Editing a nanobody against a DUF1579 domain-containing protein

The surface covered by this nanobody was a stretch of beta strands and neighboring loops on a DUF1579 domain-containing protein from Comamonadaceae. It mixed small and aliphatic side chains with glutamates and arginines.

Target sequence: MKRRVAVLALAIAGPALAQAPCPLLGEITPEMLLGLWQAELPGQWDTSTLQLVKHPEYAGSFRGTLQRGDRSWQVAGEFTDGEFLLEESADGRRIAAAWAGEIVEGSCGREIRGTWTRDGESQGGPFVLRRM

Starting nanobody: EVQLVESGGGLVQPGRSLTLSCAASGFTFDDGYSGWYRQAPGKQRELVAAINQFFTKYADSVKGRFTISRDNAKNSIYLQMNSLRPEDTALYYCAKTENFVFQGRREEAYDYWGQGTQVTVSS

Predicted starting complex, target first:
Amino acid sequence: MKRRVAVLALAIAGPALAQAPCPLLGEITPEMLLGLWQAELPGQWDTSTLQLVKHPEYAGSFRGTLQRGDRSWQVAGEFTDGEFLLEESADGRRIAAAWAGEIVEGSCGREIRGTWTRDGESQGGPFVLRRM
Amino acid sequence: EVQLVESGGGLVQPGRSLTLSCAASGFTFDDGYSGWYRQAPGKQRELVAAINQFFTKYADSVKGRFTISRDNAKNSIYLQMNSLRPEDTALYYCAKTENFVFQGRREEAYDYWGQGTQVTVSS
Repeated sequence: MKRRVAVLALAIAGPALAQAPCPLLGEITPEMLLGLWQAELPGQWDTSTLQLVKHPEYAGSFRGTLQRGDRSWQVAGEFTDGEFLLEESADGRRIAAAWAGEIVEGSCGREIRGTWTRDGESQGGPFVLRRM
Repeated sequence: EVQLVESGGGLVQPGRSLTLSCAASGFTFDDGYSGWYRQAPGKQRELVAAINQFFTKYADSVKGRFTISRDNAKNSIYLQMNSLRPEDTALYYCAKTENFVFQGRREEAYDYWGQGTQVTVSS
């Protein structure tokens, strides 16, 4: 009769690669929104690419570019009190359109939805931003 | 040539209302950010409210009590101040940006300034 000795393998769990829990909406900072976003705009088949970078002088603000097809637009905006606001301009002088939205609850800051409105129009249409 | 002229300041009792006006000449309010700033003695100038064709913004201390508005026909902006408090005592300035700048909450983004109108809230 051979007695089998059970060898207890102690798995040493190193520090888990800490992925922060999905932040609550109130914990999401403007810095967490920097980077590349895929944008879906009303009346457009193609998606657009939005790049957000931090503003060099103003904390909590961002600037960047919106690429729609072969065109590029300057953007600037902020995220304050749960509200995502962005303005776009072709020439850096006039505001051509504005974005107003909120982070989708449960998206961990990776999806923003709201209204996109062109200058001179009384009603806008829905936009969606998805983290790339 | 660009001028911004504030009016409507004065001495009022706490809890009362006051309307400030800012008229522009040589420039229009119909594009870019316009706003109201205030400076109390010994303090830095702070944003009260800002407006453009898409958005309004308010300082937290005035939300629900103050309302900014724009009348393009009169080339003017207004600040309706309700439920005034002694802490609202300040010199109130009208300001305007020259260019596209989504920094309407940042004093440094404003290119044109009025002389200010005094608001004093006291018993």

All structures and binding changes here were computed by a model, and none were measured. Numbering runs sequentially along each chain, without an antibody scheme. Each step made one edit to the template, meaning the best design up to that point.

1. V101S, in CDR3, came out level with the template in predicted binding. Valine had only grazed target Glu87, and serine only grazed target Ala76, so there was probably little to lose. Binder Phe100 added a contact with target Gln74, but the edit was not kept.

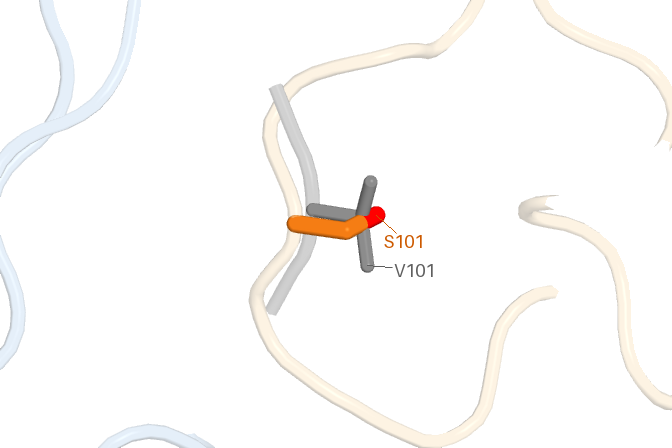
V101S is shown with the old side chain gray and the new one orange, with no target residue (blue in the close-ups) near enough to draw. Throughout, dashed lines are the polar contacts of just the one model drawn; some don't hold up in repeat predictions, and the text doesn't count them.

2. Q103F, in CDR3, left predicted affinity about the same. Glutamine had rested against target Tyr58 and hydrogen-bonded to target Ser61. Phenylalanine instead lay on target Gly77, Glu78 and Glu87, with a backbone hydrogen bond to Glu87. This looked like an even trade of one patch for another, and the template stayed as it was.

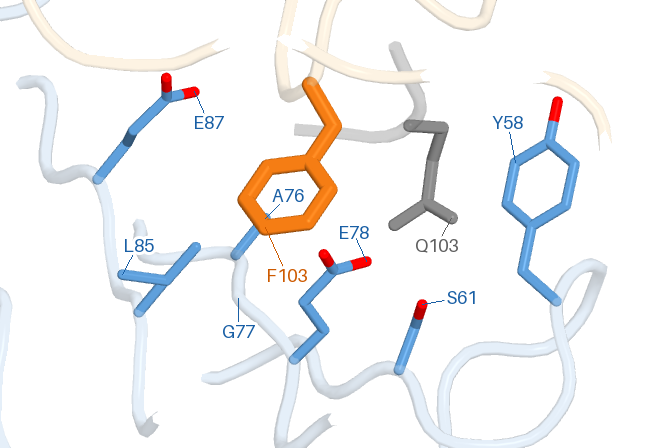
Q103F is shown with target residues including Tyr58, Ser61, Gly77, Glu78 and Glu87.

3. For E98D, in CDR3, the modelled effect on binding was essentially nil. The shorter aspartate gave up glutamate's salt bridge to target Arg93 and hardly reached that residue. The bridge therefore seemed to contribute little, as is common where water competes for the charges. The binder retained Glu98.

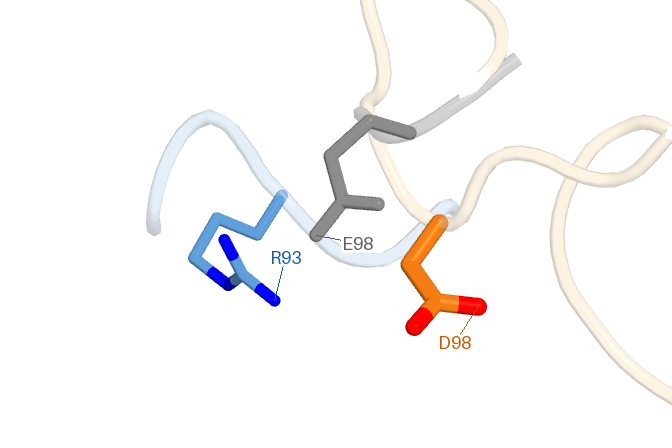
E98D is shown with target Arg93.

4. The verdict on F55Y, in CDR2, was a predicted loss. Phenylalanine had covered target Leu85, Glu87, Ala98 and Ala100. Tyrosine kept Leu85 and hydrogen-bonded to Glu87 but left both alanines, while binder Phe102 lost some of its packing. The new bond apparently did not repay the lost fit, and the edit was dropped.

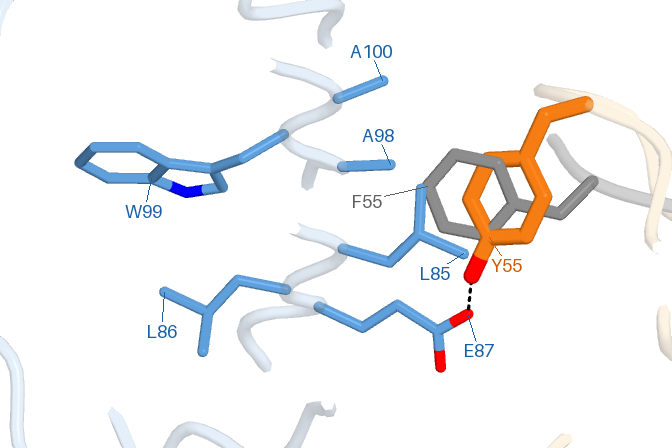
F55Y is shown with target residues including Leu85, Glu87, Ala98 and Ala100.

5. The R106Y variant, edited in CDR3, was predicted to bind more tightly than the template. Both residues lay against target Tyr58 and hydrogen-bonded to the backbone of target Ala59, so the direct contacts did not explain the gain. It may have arisen elsewhere: binder Asp31 met target Arg94, and binder Phe100 added packing on target Gln74 and a backbone hydrogen bond with target Gly92. This variant became the template.

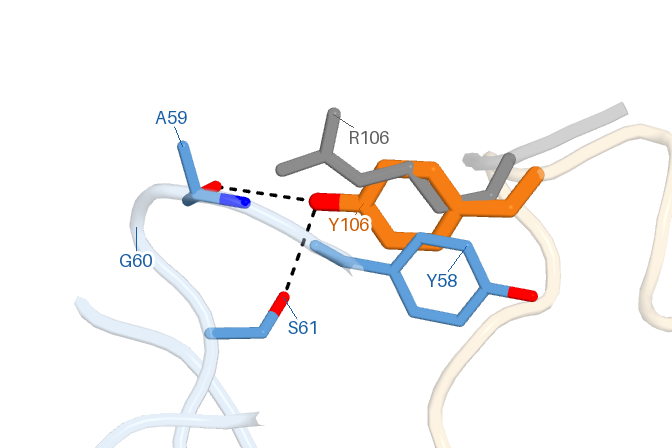
R106Y is shown with target Tyr58, Ala59, Gly60 and Ser61.

6. Against the new template, Y33K in CDR1 ranked lower for predicted binding. Tyrosine had hydrogen-bonded to target Glu87, whereas lysine found no lasting partner despite its complementary charge. Binder Phe100 also lost target Gln74 and its backbone bond with target Arg93. A rigid ring probably placed a donor better than a flexible chain could, and the edit was discarded.

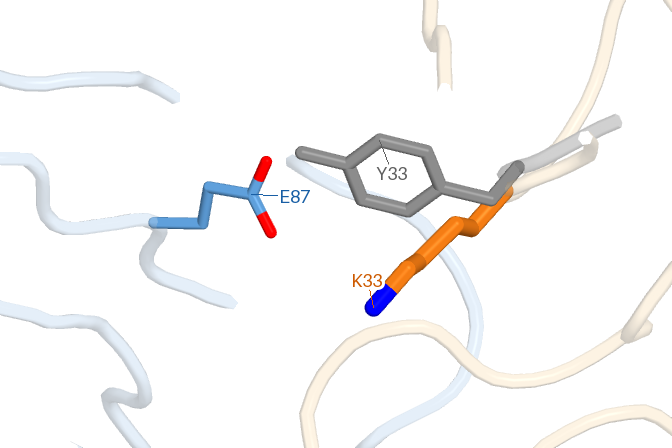
Y33K is shown with target Glu87.

7. N52S, in CDR2, gave a predicted gain over the template. Asparagine had hydrogen-bonded to target Glu87, while serine only brushed target Glu87 and Ile95. However, binder Tyr33 now reached Ile95 and binder Phe102 reached target Leu86, though binder Gln103 left target Tyr58. The smaller residue may have let the nearby rings settle closer. N52S joined R106Y in the template.

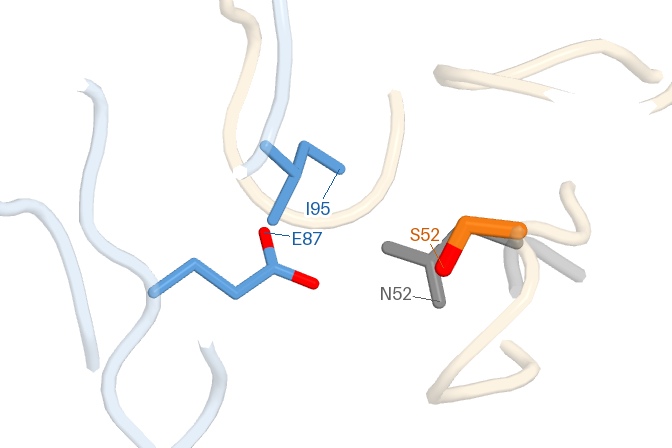
N52S is shown with target Glu87 and Ile95.

8. F54L, in CDR2, severely compromised predicted affinity. Phenylalanine had spanned target Ile95, Ala97, Ala98, Thr117, Arg118 and Asp119. Leucine kept the others but missed Thr117 and Arg118, and binder Phe100 lost target Glu88. Hydrophobicity alone seemed insufficient on a patch that a broad, flat ring could cover. The template was unchanged.

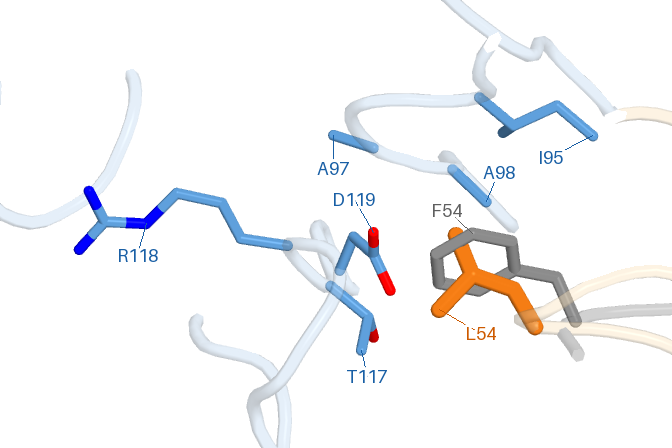
F54L is shown with target Ile95, Ala97, Ala98, Thr117, Arg118 and Asp119.

9. For Y33F, the computed effect on binding was strongly unfavorable. Tyrosine had hydrogen-bonded to target Glu87 and lain against both it and target Ile95. Without the hydroxyl, only a glancing contact with Glu87 remained, which suggested that the bond also held the ring in place. New contacts from binder Gln103 and Tyr106 did not compensate, and Tyr33 stayed.

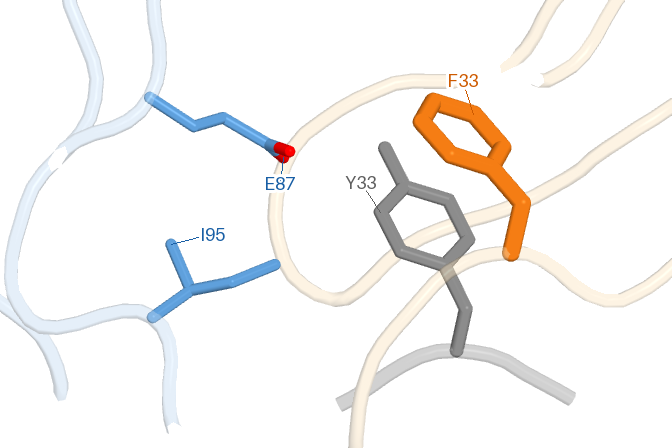
Y33F is shown with target Glu87 and Ile95.

10. The verdict on G32I, in CDR1, was a loss in modelled binding. Glycine had skimmed target Ile95, and isoleucine merely skimmed target Arg93. The contacts did not explain the drop, since binder Tyr106 and Glu108 actually gained hydrogen bonds. The loop may have needed glycine's small size or backbone freedom. The edit was set aside.

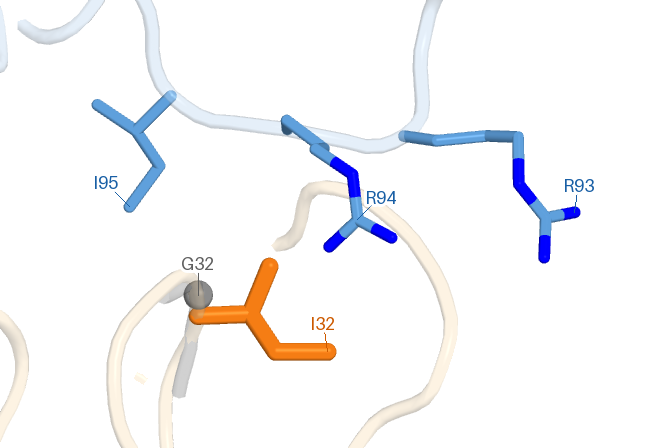
G32I is shown with target Arg93, Arg94 and Ile95.

11. F55Y, now alongside R106Y and N52S, was predicted to bind less tightly than the template. Phenylalanine had contacted target Leu85, Glu87 and Ala98, but tyrosine held only Ala98 and made no hydrogen bond. As in step 4, the hydroxyl appeared to unseat the ring from a largely nonpolar patch. The binder kept Phe55.

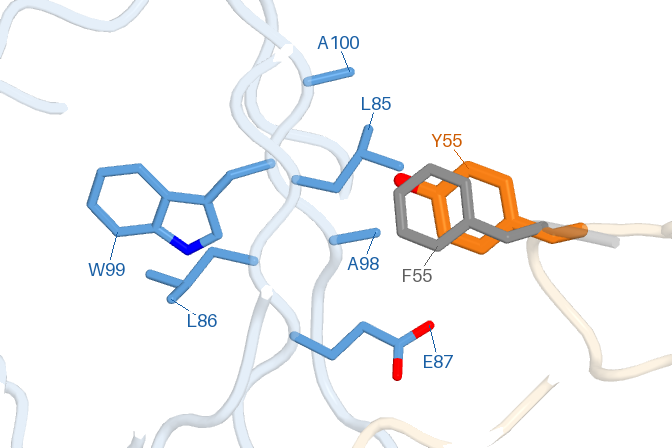
F55Y is shown with target residues including Leu85, Glu87 and Ala98.

12. Compared with the template, F54R ranked far lower for predicted binding. Arginine stayed on target Ala98 and Asp119 and hydrogen-bonded to the backbones of target Arg118 and Glu121. It gave up the ring's packing on target Ile95, Ala97, Thr117 and Arg118. Polar bonds were probably a poor exchange for that buried surface, and the edit was dropped.

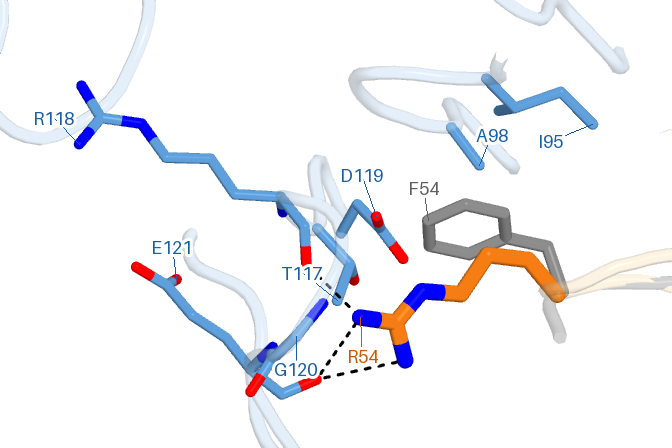
F54R is shown with target residues including Ile95, Ala98, Arg118, Asp119 and Glu121.

13. F102G, in CDR3, came out ahead of the template in predicted binding. Phenylalanine had covered target Ala76 to Glu78 and Leu85 to Glu87, while glycine scarcely met Ala76. Meanwhile, binder Lys57 gained packing on target Glu78, and binder Asn99 gained a hydrogen bond to target Arg93. Removing the ring may have relieved crowding or freed the loop to fit better. F102G was carried forward with the other two edits.

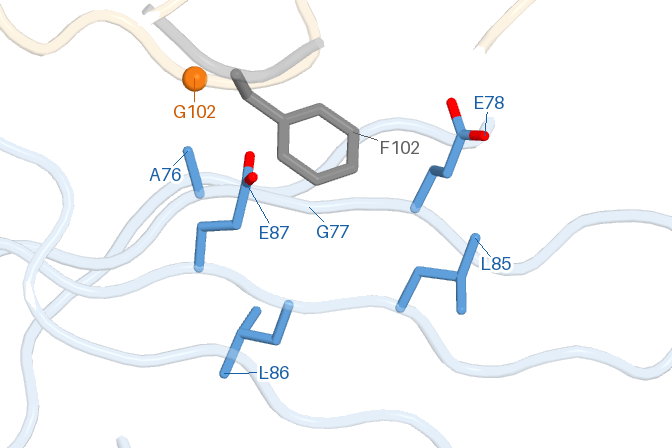
F102G is shown with target Ala76, Gly77, Glu78, Leu85, Leu86 and Glu87.

14. V101S, now beside binder Gly102, made no appreciable difference to predicted affinity. Valine had lightly touched target Ala76, and serine had no persistent contact. As in step 1, this side chain seemed peripheral to the interface, and the template was unchanged.

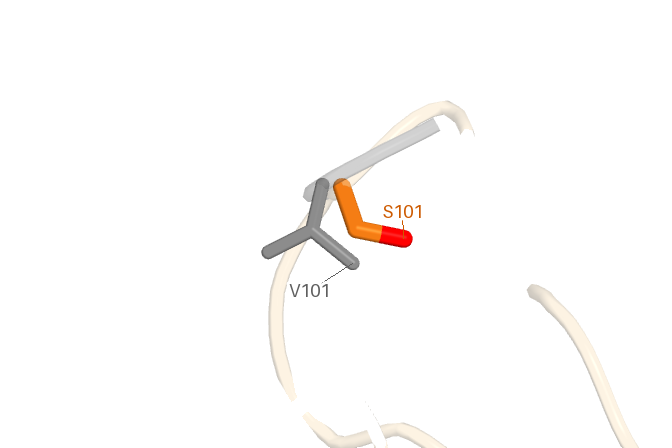
V101S is shown with no target residue close enough to draw.

15. For F54R on the updated template, the predicted effect was strongly unfavorable. Arginine again bonded to the backbones of target Arg118 and Glu121, but of the ring's packing partners it kept only target Ala98 and Thr117. Binder Asp31 also lost its contacts with target Arg94 and Ile95. Lost coverage was again the likely cause, and Phe54 stayed.

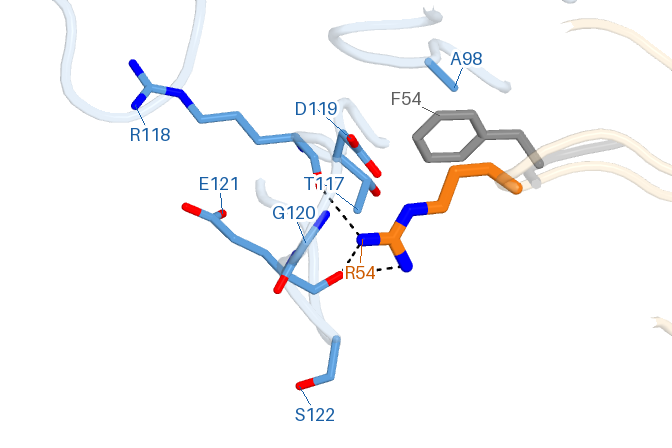
F54R is shown with target residues including Ala98, Thr117, Arg118 and Glu121.

16. The verdict on G32M was a predicted loss. Methionine lay against target Arg93, where glycine had only skimmed target Ile95. However, binder Asp31 lost its bond to the Ile95 backbone, and binder Gln53 lost packing on target Ile95 and Asp119. Together with G32I, this suggested that the loop accommodated bulk poorly here. The edit was not kept.

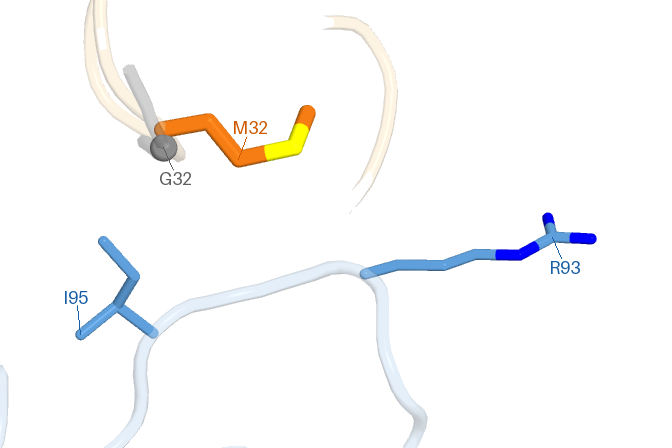
G32M is shown with target Arg93 and Ile95.

The best design carried N52S, F102G and R106Y. It ranked far above the starting nanobody in predicted binding, and its interface was modelled with confidence.

Final nanobody: EVQLVESGGGLVQPGRSLTLSCAASGFTFDDGYSGWYRQAPGKQRELVAAISQFFTKYADSVKGRFTISRDNAKNSIYLQMNSLRPEDTALYYCAKTENFVGQGRYEEAYDYWGQGTQVTVSS

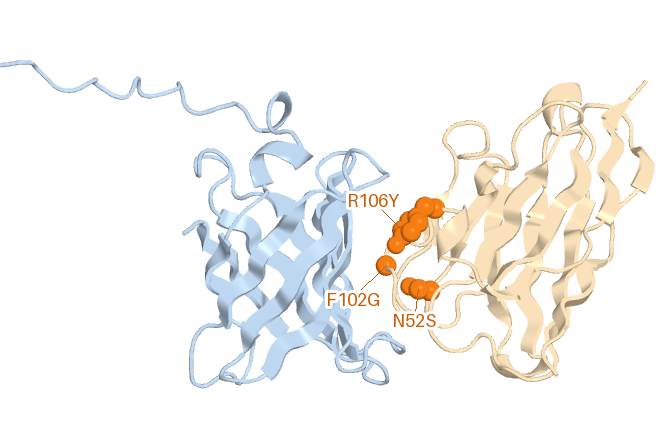
The final complex is shown with the target pale blue, the binder pale orange and the side chains changed by N52S, F102G and R106Y as orange spheres.

For this target, the predictions favored an interface carried by particular aromatic residues. Binder position 54 did best with phenylalanine reaching from target Ile95 to Thr117 and Arg118. Binder position 55 preferred a ring without a hydroxyl over target Leu85 and Ala98, whereas position 33 preferred tyrosine, with its hydroxyl on target Glu87. Tyrosine also beat arginine at binder position 106, finishing against target His55 and Tyr58. Binder Phe100 made broad contact and paired its backbone with target Gly92 and Arg93, although no edit tested it.

Around those rings, the predictions favored small binder residues: Gly32, Gly102 and Ser52, which hydrogen-bonded to target Glu87 in the final model. Binder positions 98, 101 and 103 tolerated the replacements tried. The predictions argued against bulk at 32, lysine or phenylalanine at 33, leucine or arginine at 54, and tyrosine at 55, even when such an edit brought a new hydrogen bond.